The surface covered by this binder has an exposed β-strand edge at its center. On one side lie a helix and the target's C-terminal tail, and on the other a largely hydrophobic patch near its N-terminus. The target is a bacterial sugar phosphate isomerase/epimerase, and its partner is a 93-residue minibinder.

Target sequence: MPIDIHQLVDNGVEETLRPLQTQGLSVCQIGAFGFNPLLPGEAEAAMLRRAIEMAPDTGCPYIVINGGNYHASGFLHGDVRNFTDHALQTIASYLSPFVEKAEKHSVKLSIEPYLKGAINTPERFLALKKLISSDALCVNVDVTSFYDYRAMWDPAPVVENTCKMLAGHYGLGHIKDLVLREGFHIHIDLAPLGSSRTDWSQVLSLMAPHMPEDSWLILEHVSSPDEAARSLQALRDAATQAGVELV

Starting binder: GKKKLRLLIEFENEDGRLEVSQANVKPESEEDLDFLAKLPAPIQKKKDEIDDSDDSDDKKKKKRQKLWEVLVKIIAKINEGDFEEAKKILKDN

Here is the predicted structure of the unmutated complex.
């Protein structure tokens, strides 16, 4: 089960874990999506510091954060300032004490990548990693989060580059698909697995060797019965073709 | 041997997000798939009602904890393939 940072910090470890343990479930991630190093707030900072201290007792080493967005929309909009080297330096300066605390507690801060945010390519994550040289900083590997519009016609090189460049830095694995709508302008939407030219057997083959043993693969954006059926079937077929067992 | 990946499935629509832990969930019918796809909305609605209420912080905390316990039971039944019991738990809560 994923947990929200507020469930953990407000209610404590015992109250959070007891229902899960009764049902034989475990924690897979702690979601700190309100934490934004480019629009910092003391409430979010205090929550994250507390969650880093509590996370070892949950058995989950992954706290997921926004990598940085100068826009106050969370993940829904962007700002041109996100894409500068100065943004990376600002993120590194702000995030460093949290990464140091995470390291001391054997916790990993995993950045959620997205095109509109400051961490929108494998290269930008690695640039941040050079500024914060710690194993406690990692990234959720979600290949379609790194697609520009050209990747929609030929995703295989972007998939290979993303999965290989980020080797050794994986937090959680995410899977979703996209569709390129016909039209004069570029229009890209979320879609069930199989809707793009993405080879999901390639994705699984490339990700599996680098997935930590204590991590999870998350199939995202399952929003209808038809999407669930198509995405699950596509994922199972891809896993079989890749020689990967989904457990 | 084969590389093993632990799979989690996230159900999401514009009204809510819900993550279900499953490599072994095998929904056998369109009705079960429909239930999974529609589950995020009533859960998110209950979360919003708690957050938007005039209740004290302590009362909100207790209601959030109860919702968490209900959610965990629903997910456990889905993981067991018992969609009828999962639907009942949702209806009764």
């Amino acid at each position: 089960m994923p947990i929200d940072i507020h469930q953990l910090v407000d209610n404590g470890v015992e109250e959070t874990l007891r229902p899960l343990q009764t049902q034989g479930l475990s924690v897979c991630q702690i979601g700190a999506f309100g934490f934004n190093p480019l629009l910092p707030g003391e409430a979010e900072a205090a929550m994250l510091r507390r969650a880093i201290e509590m996370a070892p007792d949950t058995g989950c080493p992954y706290i997921v954060i926004n990598g940085g967005n100068y826009h106050a929309s969370g993940f829904l909009h962007g700002d041109v300032r996100n894409f500068t080297d100065h943004a990376l330096q600002t993120i590194a300066s702000y995030l460093s004490p949290f990464v140091e605390k995470a390291e001391k507690h054997s916790v990993k801060l995993s950045i959620e990548p997205y095109l509109k945010g400051a961490i929108n390519t494998p290269e930008r994550f690695l640039a941040l990693k050079k500024l914060i040289s710690s194993d406690a900083l990692c990234v959720n590997v979600d290949v379609t989060s790194f697609y520009d519009y050209r990747a929609m016609w030929d995703p295989a090189p972007v998939v290979e580059n993303t999965c290989k460049m980020l080797a050794g830095h994986y937090g959680l694995g995410h899977i979703k698909d996209l569709v390129l709508r016909e039209g004069f302008h570029i229009h890209i939407d979320l879609a069930p697995l199989g809707s793009s030219r993405t080879d999901w057997s390639q994705v699984l083959s490339l990700m599996a060797p680098h997935m930590p043993e204590d991590s999870w693969l998350i199939l995202e954006h399952v929003s209808s019965p038809d999407e669930a059926a198509r995405s699950l079937q596509a994922l199972r077929d891809a896993a079989t073709q890749a020689g990967v067992e989904l457990v | 041997g084969k590389k093993k990946l632990r799979l989690l499935i996230e159900f999401e629509n514009e009204d809510g997000r819900l993550e279900v832990s499953q490599a072994n969930v095998k929904p056998e019918s369109e009705e079960d798939l429909d239930f999974l796809a529609k589950l995020p909305a009533p859960i998110q609605k209950k979360k919003d009602e708690i957050d938007d209420s005039d209740d004290s912080d302590d009362k909100k905390k207790k209601k959030r904890q109860k919702l968490w316990e209900v959610l965990v039971k629903i997910i456990a039944k889905i993981n067991e393939g018992d969609f009828e019991e999962a639907k009942k738990i949702l209806k009764d809560n």

Every structure and change in binding here comes from computation, not measurement.

The binder's first strand pairs with the target backbone at L217, L219, V222, E245 and V247. Its first helix rests near target P225, and its second covers the N-terminal patch. Each design is made from, and compared with, the best so far, called the reference.

Binder V72, in the second helix, sits against target P19, L20 and Q23. Is V72L likely to hurt the interaction? No, predicted binding stays about the same, and the starting design remains the reference. Leucine reaches target M1 and L25 but leaves Q23, while binder Q65 loses a hydrogen bond to target Q7. The gains and losses may simply cancel.

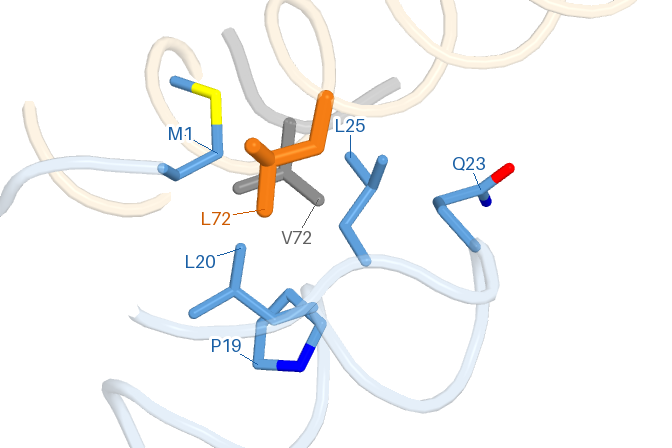
V72L beside target M1, P19, L20, Q23 and L25, with the old side chain gray, the new one orange and target residues blue. The close-ups each come from a single predicted structure, whose polar contacts are dashed; the text goes by what most predictions agree on, which may be fewer bonds.

Binder R17, in the second strand, grazes target Q29 and F33, while E69, in the second helix, touches target P19 near the like-charged E15. Does R17Y with E69D reduce binding? Yes, it is predicted to, and both are dropped. The model cannot place this binder with confidence, so there are no reliable contacts to explain the loss.

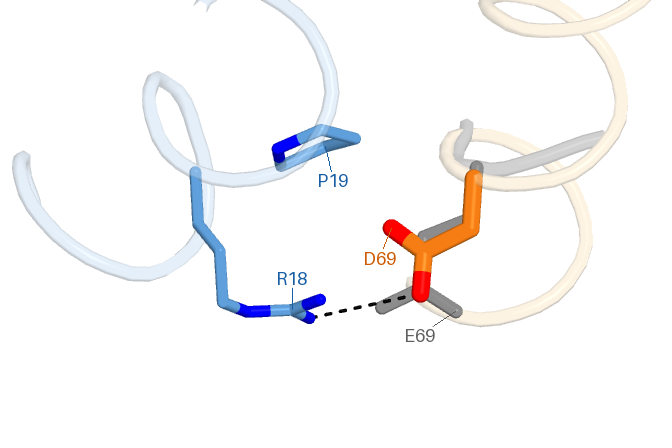
E69D with target R18 and P19.

In the first helix, binder D34 leans on target P225, and in the second, A76 meets target Q23. Do D34L and A76V sacrifice binding strength? Yes, computed strength falls, and the reference stands. Both mutations add hydrophobic bulk, but the position of this binder is too uncertain to show which one matters.

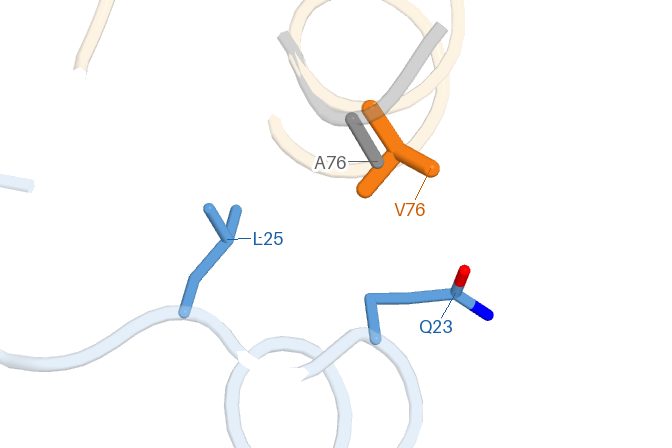
A76V next to target Q23 and L25.

Binder E19, in the second strand, touches target P2, and A37, in the first helix, lies against target S224 and P225. Would E19S with A37I tighten or loosen the grip? The prediction is a tighter grip, and this design becomes the reference. Serine still touches P2, while isoleucine spreads across target V222, S223 and S224. The larger side chain plausibly fills space beside that loop, though the paired mutations cannot be credited separately.

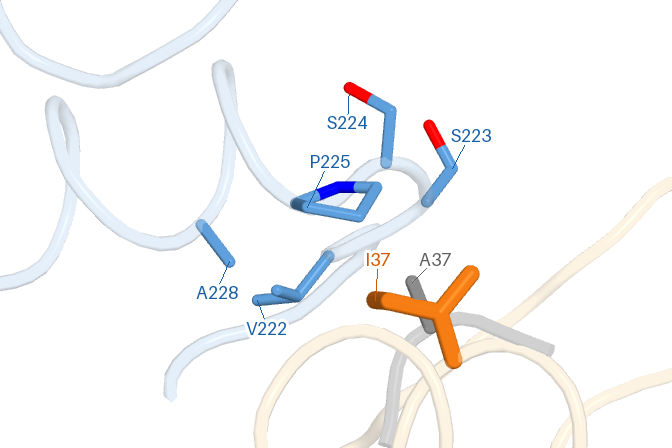
A37I with target V222, S223, S224, P225 and A228.

Binder Q22, in a loop, contacts target W216. W68, in the second helix, nestles among target M1, I3, Q7, T16 and L20, and hydrogen bonds to the T16 backbone. Does binding survive Q22F and W68S intact? No, it weakens in the model, and neither is kept. Phenylalanine finds target L232, R236 and L246, but serine makes no lasting contact. Removing the broad tryptophan ring from the N-terminal patch probably costs more than the phenylalanine returns.

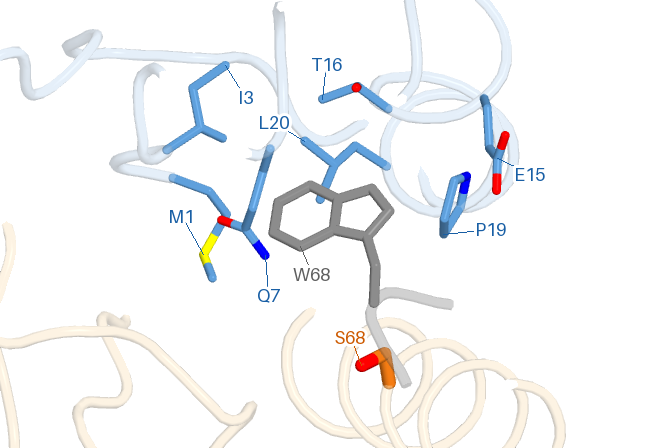
W68S amid target M1, I3, Q7, T16, P19 and L20.

Binder I9, on the first strand, fits against target V222 and L232, and binder A76 touches target Q23. Could I9V and A76L cost the binder some of its grip? Yes, the predicted grip loosens, so the reference is unchanged. Valine touches target L219 and V222 but no longer reaches L232. Leucine keeps the contact with Q23, which binder V72 loses. Either thinner packing on the strand or crowding on the helix could be responsible.

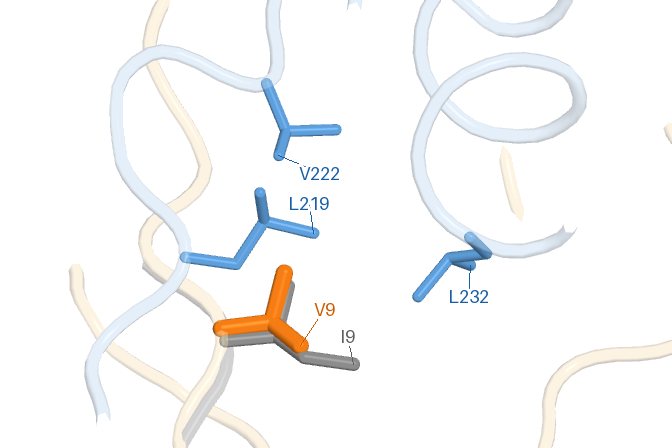
I9V among target L219, V222 and L232.

In the middle of the first strand, binder L8 touches target P2 and I218 and forms backbone hydrogen bonds with L217 and L219. Is L8P likely to hurt the interaction? Yes, the model says it does, and the mutation is discarded. Proline contacts target C28, W216 and I218 and keeps the bond to L219, but the bond to L217 disappears. Proline has no backbone NH to donate, which likely explains the break in strand pairing.

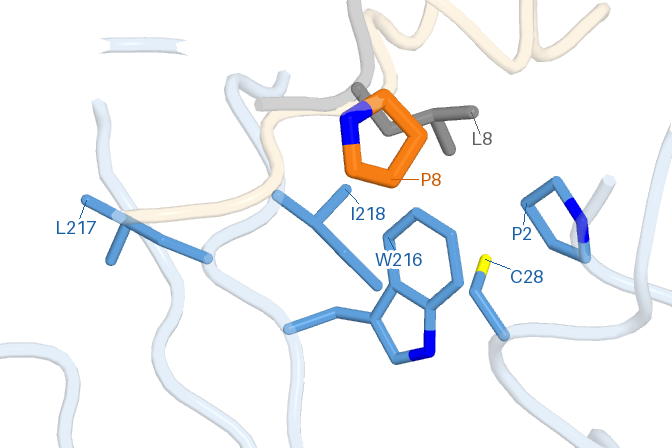
L8P with target P2, C28, W216, L217 and I218.

Binder R17 only brushes target E220 in this reference, and D58, in the second helix, has no stable target contact. Do R17F and D58K reduce binding? No, predicted binding holds about level, and the reference stays. Neither new side chain settles on the target, which may be why even a charge reversal makes so little difference.

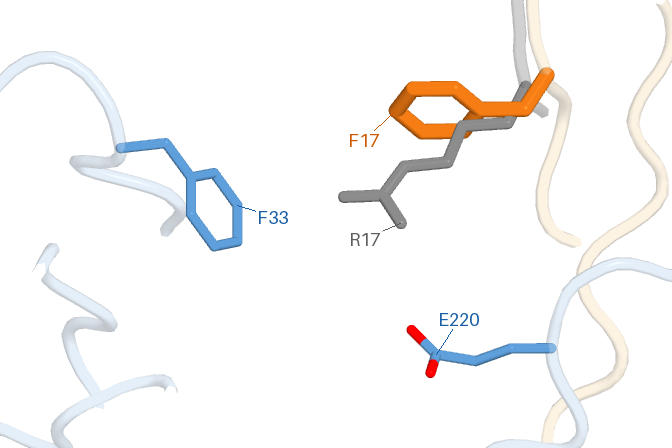
R17F with target F33 and E220.

Binder S19 touches target P2, while A41, in the first helix, makes no consistent contact. Do S19E and A41S sacrifice binding strength? No, computed strength improves greatly, and this is the new reference. The restored glutamate still touches P2, and S41 stays off the target. Elsewhere, binder L8 shifts from target P2 to C28 and W216, and the backbone of binder Q22 gains a hydrogen bond to target R236. The binder may be seated differently, but contacts at the mutated positions do not explain so large a gain.

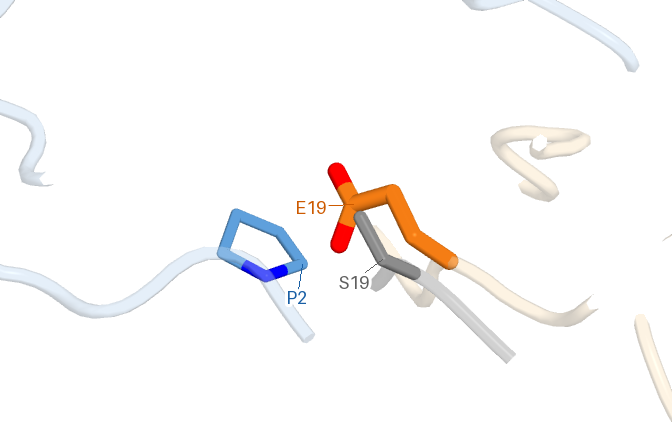
S19E beside target P2.

Binder K2, in the opening loop, lies along target G243, V244 and E245. E12, on the first strand, hydrogen bonds to target H221 and pairs with the V222 backbone. Would K2R and E12Q tighten or loosen the grip? They are predicted to loosen it, and are left behind. Both new residues keep the old contacts, but binder Q22 loses its hydrogen bonds to target R236, and binder L7 leaves target L246. The cost may lie in these indirect changes or in the lost negative charge beside H221.

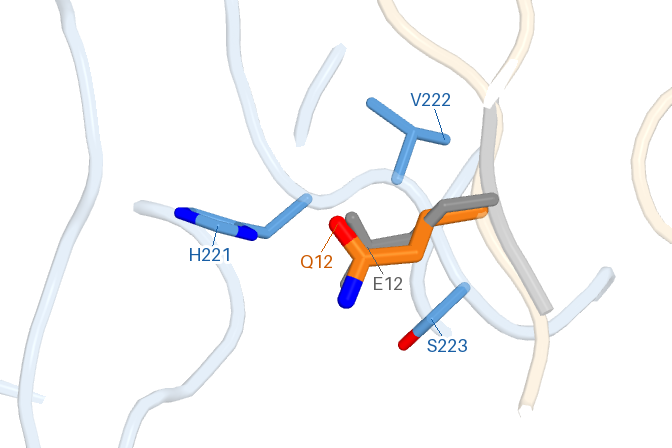
E12Q with target H221, V222 and S223.

Binder A76 presents just a methyl group to target Q23. Does binding survive A76L on its own? No, modelled binding weakens, and alanine stays. Leucine touches Q23, but binder V72 again loses that contact, and a salt bridge between binder E69 and target R18 also goes. A bulky residue here seems to disturb how the helix sits, which could also account for the earlier designs containing A76L or A76V.

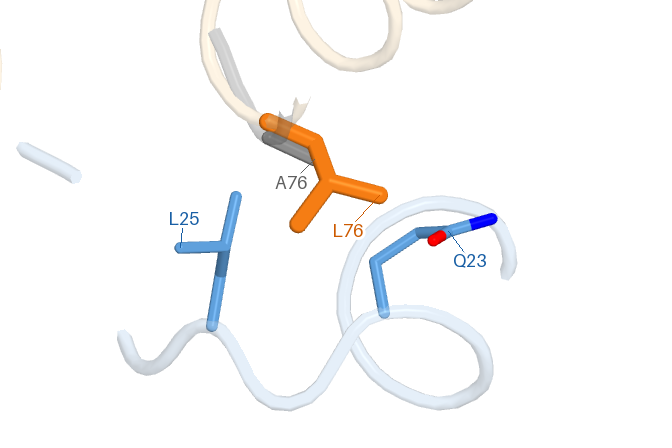
A76L next to target Q23 and L25.

Binder L33, in the first helix, rests on target P225, A228 and A229. Could L33V cost the binder some of its grip? No, the predicted grip tightens, and this design takes over as the reference. Valine keeps P225 and A228 while giving up A229, and binder L7 picks up target I218. This gain belongs to a single mutation. Perhaps the shorter side chain fits more comfortably against the small residues of the target helix.

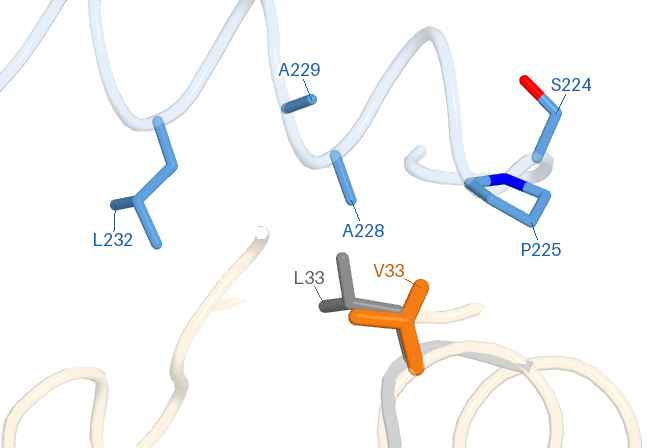
L33V with target S224, P225, A228, A229 and L232.

On the first strand, binder L5 tucks against target A208, M211 and V244. Its neighbor R6 lies on target W216 and V247 and hydrogen bonds to the backbones of E213 and S215. Are L5F and R6K likely to hurt the interaction? No, it is expected to stay much the same, and the reference is retained. Phenylalanine adds target L204, M207, L217 and L246 to its contacts, while lysine loses the bond to S215. Extra packing may offset the lost bond, or neither change may matter much.

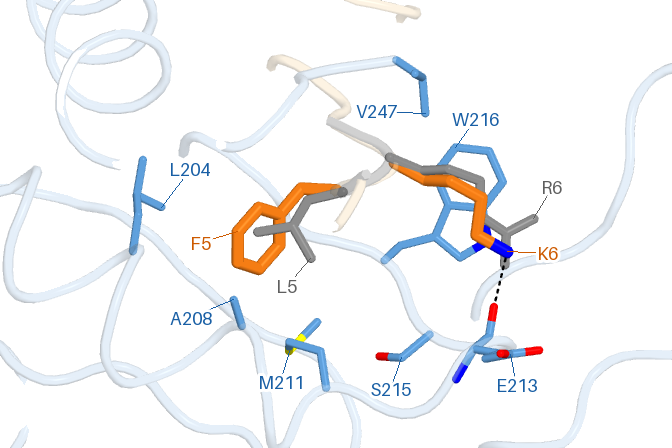
L5F and R6K with target L204, A208, M211, E213, S215, W216 and V247.

Binder P27, in the loop before the first helix, touches target A229 and L232. Does P27V reduce binding? Yes, computed binding drops, so proline is kept. Valine holds on to L232 alone, binder V25 loses its own contact with L232, and the binder's Q22 backbone no longer bonds to target R236. The rigid proline ring probably helps hold this loop in a shape that matches the target helix.

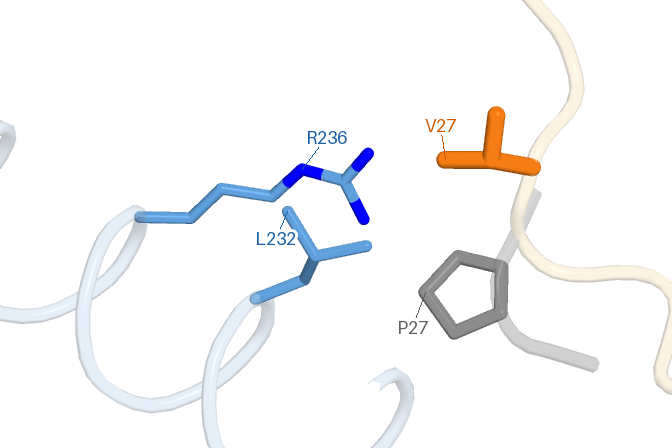
P27V near target L232 and R236, with the old binder laid onto the new pose.

Binder F11, on the first strand, touches target V222. Q65, in the second helix, lies against target E15 and hydrogen bonds to its backbone. Do F11I and Q65P sacrifice binding strength? Yes, predicted strength falls sharply, and the pair is rejected. No dependable arrangement of the complex emerges. Proline often disrupts a helix, but losing the aromatic ring on the strand could matter too.

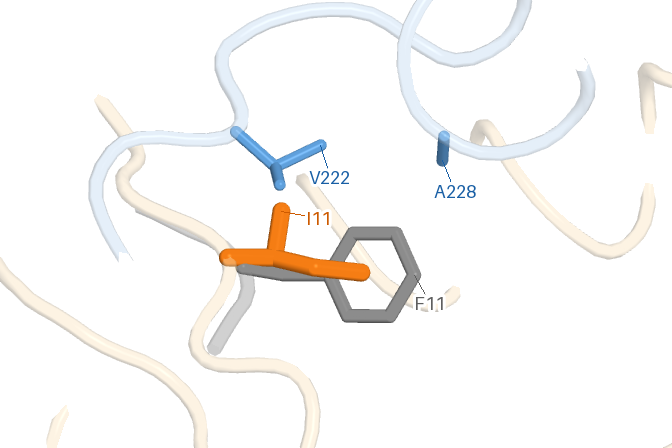
F11I with target V222 and A228.

Binder L71, in the second helix, only skims target M1, while binder F11 rests on target V222. Would F11I with L71N tighten or loosen the grip? The modelled grip loosens a great deal, and the reference stands. Isoleucine hardly reaches V222, asparagine has no steady contact, and binder E10 loses a hydrogen bond to the target's H221 backbone. Both large losses involving F11I cast suspicion on it, but it is not isolated, and a polar residue at 71 might also upset the binder's own packing.

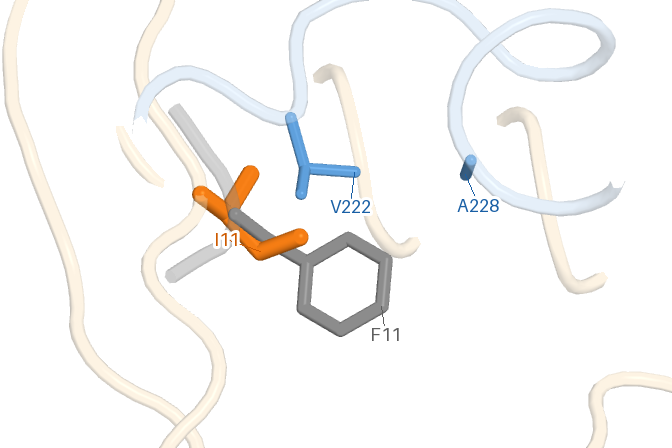
F11I, here paired with L71N, beside target V222 and A228.

Binder R6 reaches the backbones of target E213 and S215 with its charged tip and lies against W216 and V247. Does binding survive R6V intact? No, it is predicted to weaken, and arginine remains. Valine preserves the packing and the strand pairing with target L217, but cannot form the side-chain hydrogen bonds. Those bonds likely matter, which fits the level result for the lysine design that kept the bond to E213.

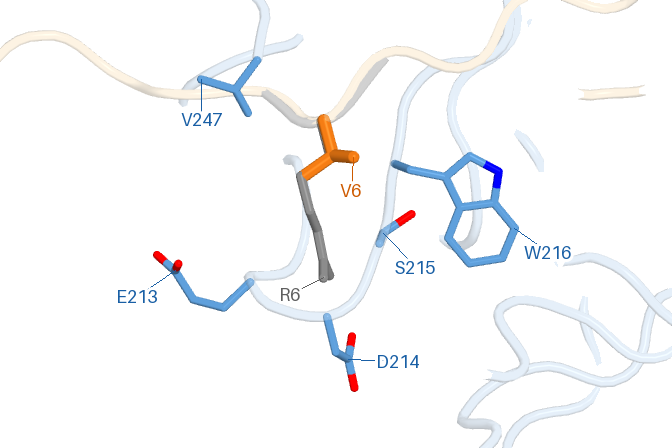
R6V with target E213, D214, S215, W216 and V247.

Binder K3, just before the first strand, touches target A208 and pairs with the E245 backbone, while binder I9 meets target V222 and L232. Could K3D and I9Y cost the binder some of its grip? Yes, the computed grip is far weaker, and neither is adopted. Aspartate keeps the backbone bond but leaves A208, and tyrosine trades V222 for target L219. Binder E10 and Q22 lose hydrogen bonds to target H221 and R236, respectively. Tyrosine may be too large for the site, and aspartate may be unwelcome near the acidic E245.

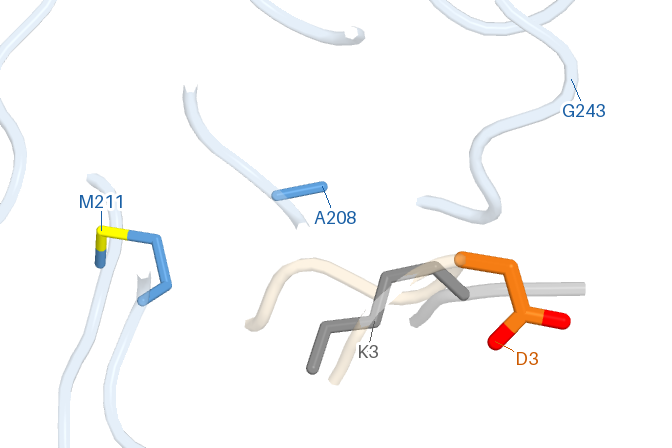
K3D with target A208, M211 and G243.

The best design overall is the reference established by L33V. It carries L33V, A37I and A41S, with position 19 back to its original glutamate, and is predicted to bind far better than the start, through a confidently modelled interface.

Final binder: GKKKLRLLIEFENEDGRLEVSQANVKPESEEDVDFLIKLPSPIQKKKDEIDDSDDSDDKKKKKRQKLWEVLVKIIAKINEGDFEEAKKILKDN

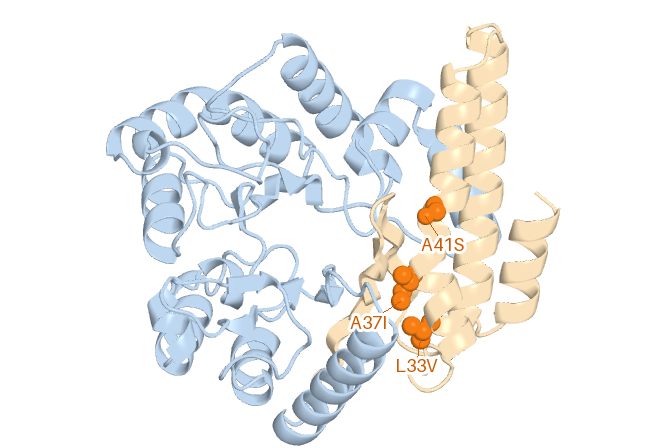
The final complex, with the target pale blue, the binder pale orange and side chains that differ from the start as orange spheres.

The predictions favor a binder built around an unbroken strand that pairs with the target backbone from L217 to V222 and at the C-terminal tail. Along that strand, they favor hydrophobic side chains at binder positions 5, 7, 8, 9 and 11, and a long hydrogen bond donor at 6 to reach the target's E213 loop. Binder I9 and F11 look worth keeping, although each was changed only alongside another residue.

Near target P225, the favored binder has a compact valine at 33 and a proline at 27, together with I37 and S41, whose individual contributions are unresolved. Over the target's N-terminal patch, it has a broad aromatic residue at 68, valine or leucine at 72, and a small alanine at 76. The predictions argue against proline in the pairing strand, extra bulk at 76 and a short nonpolar side chain at 6. More tentatively, they also argue against removing the rings of binder F11 and W68 or placing a large one at position 9.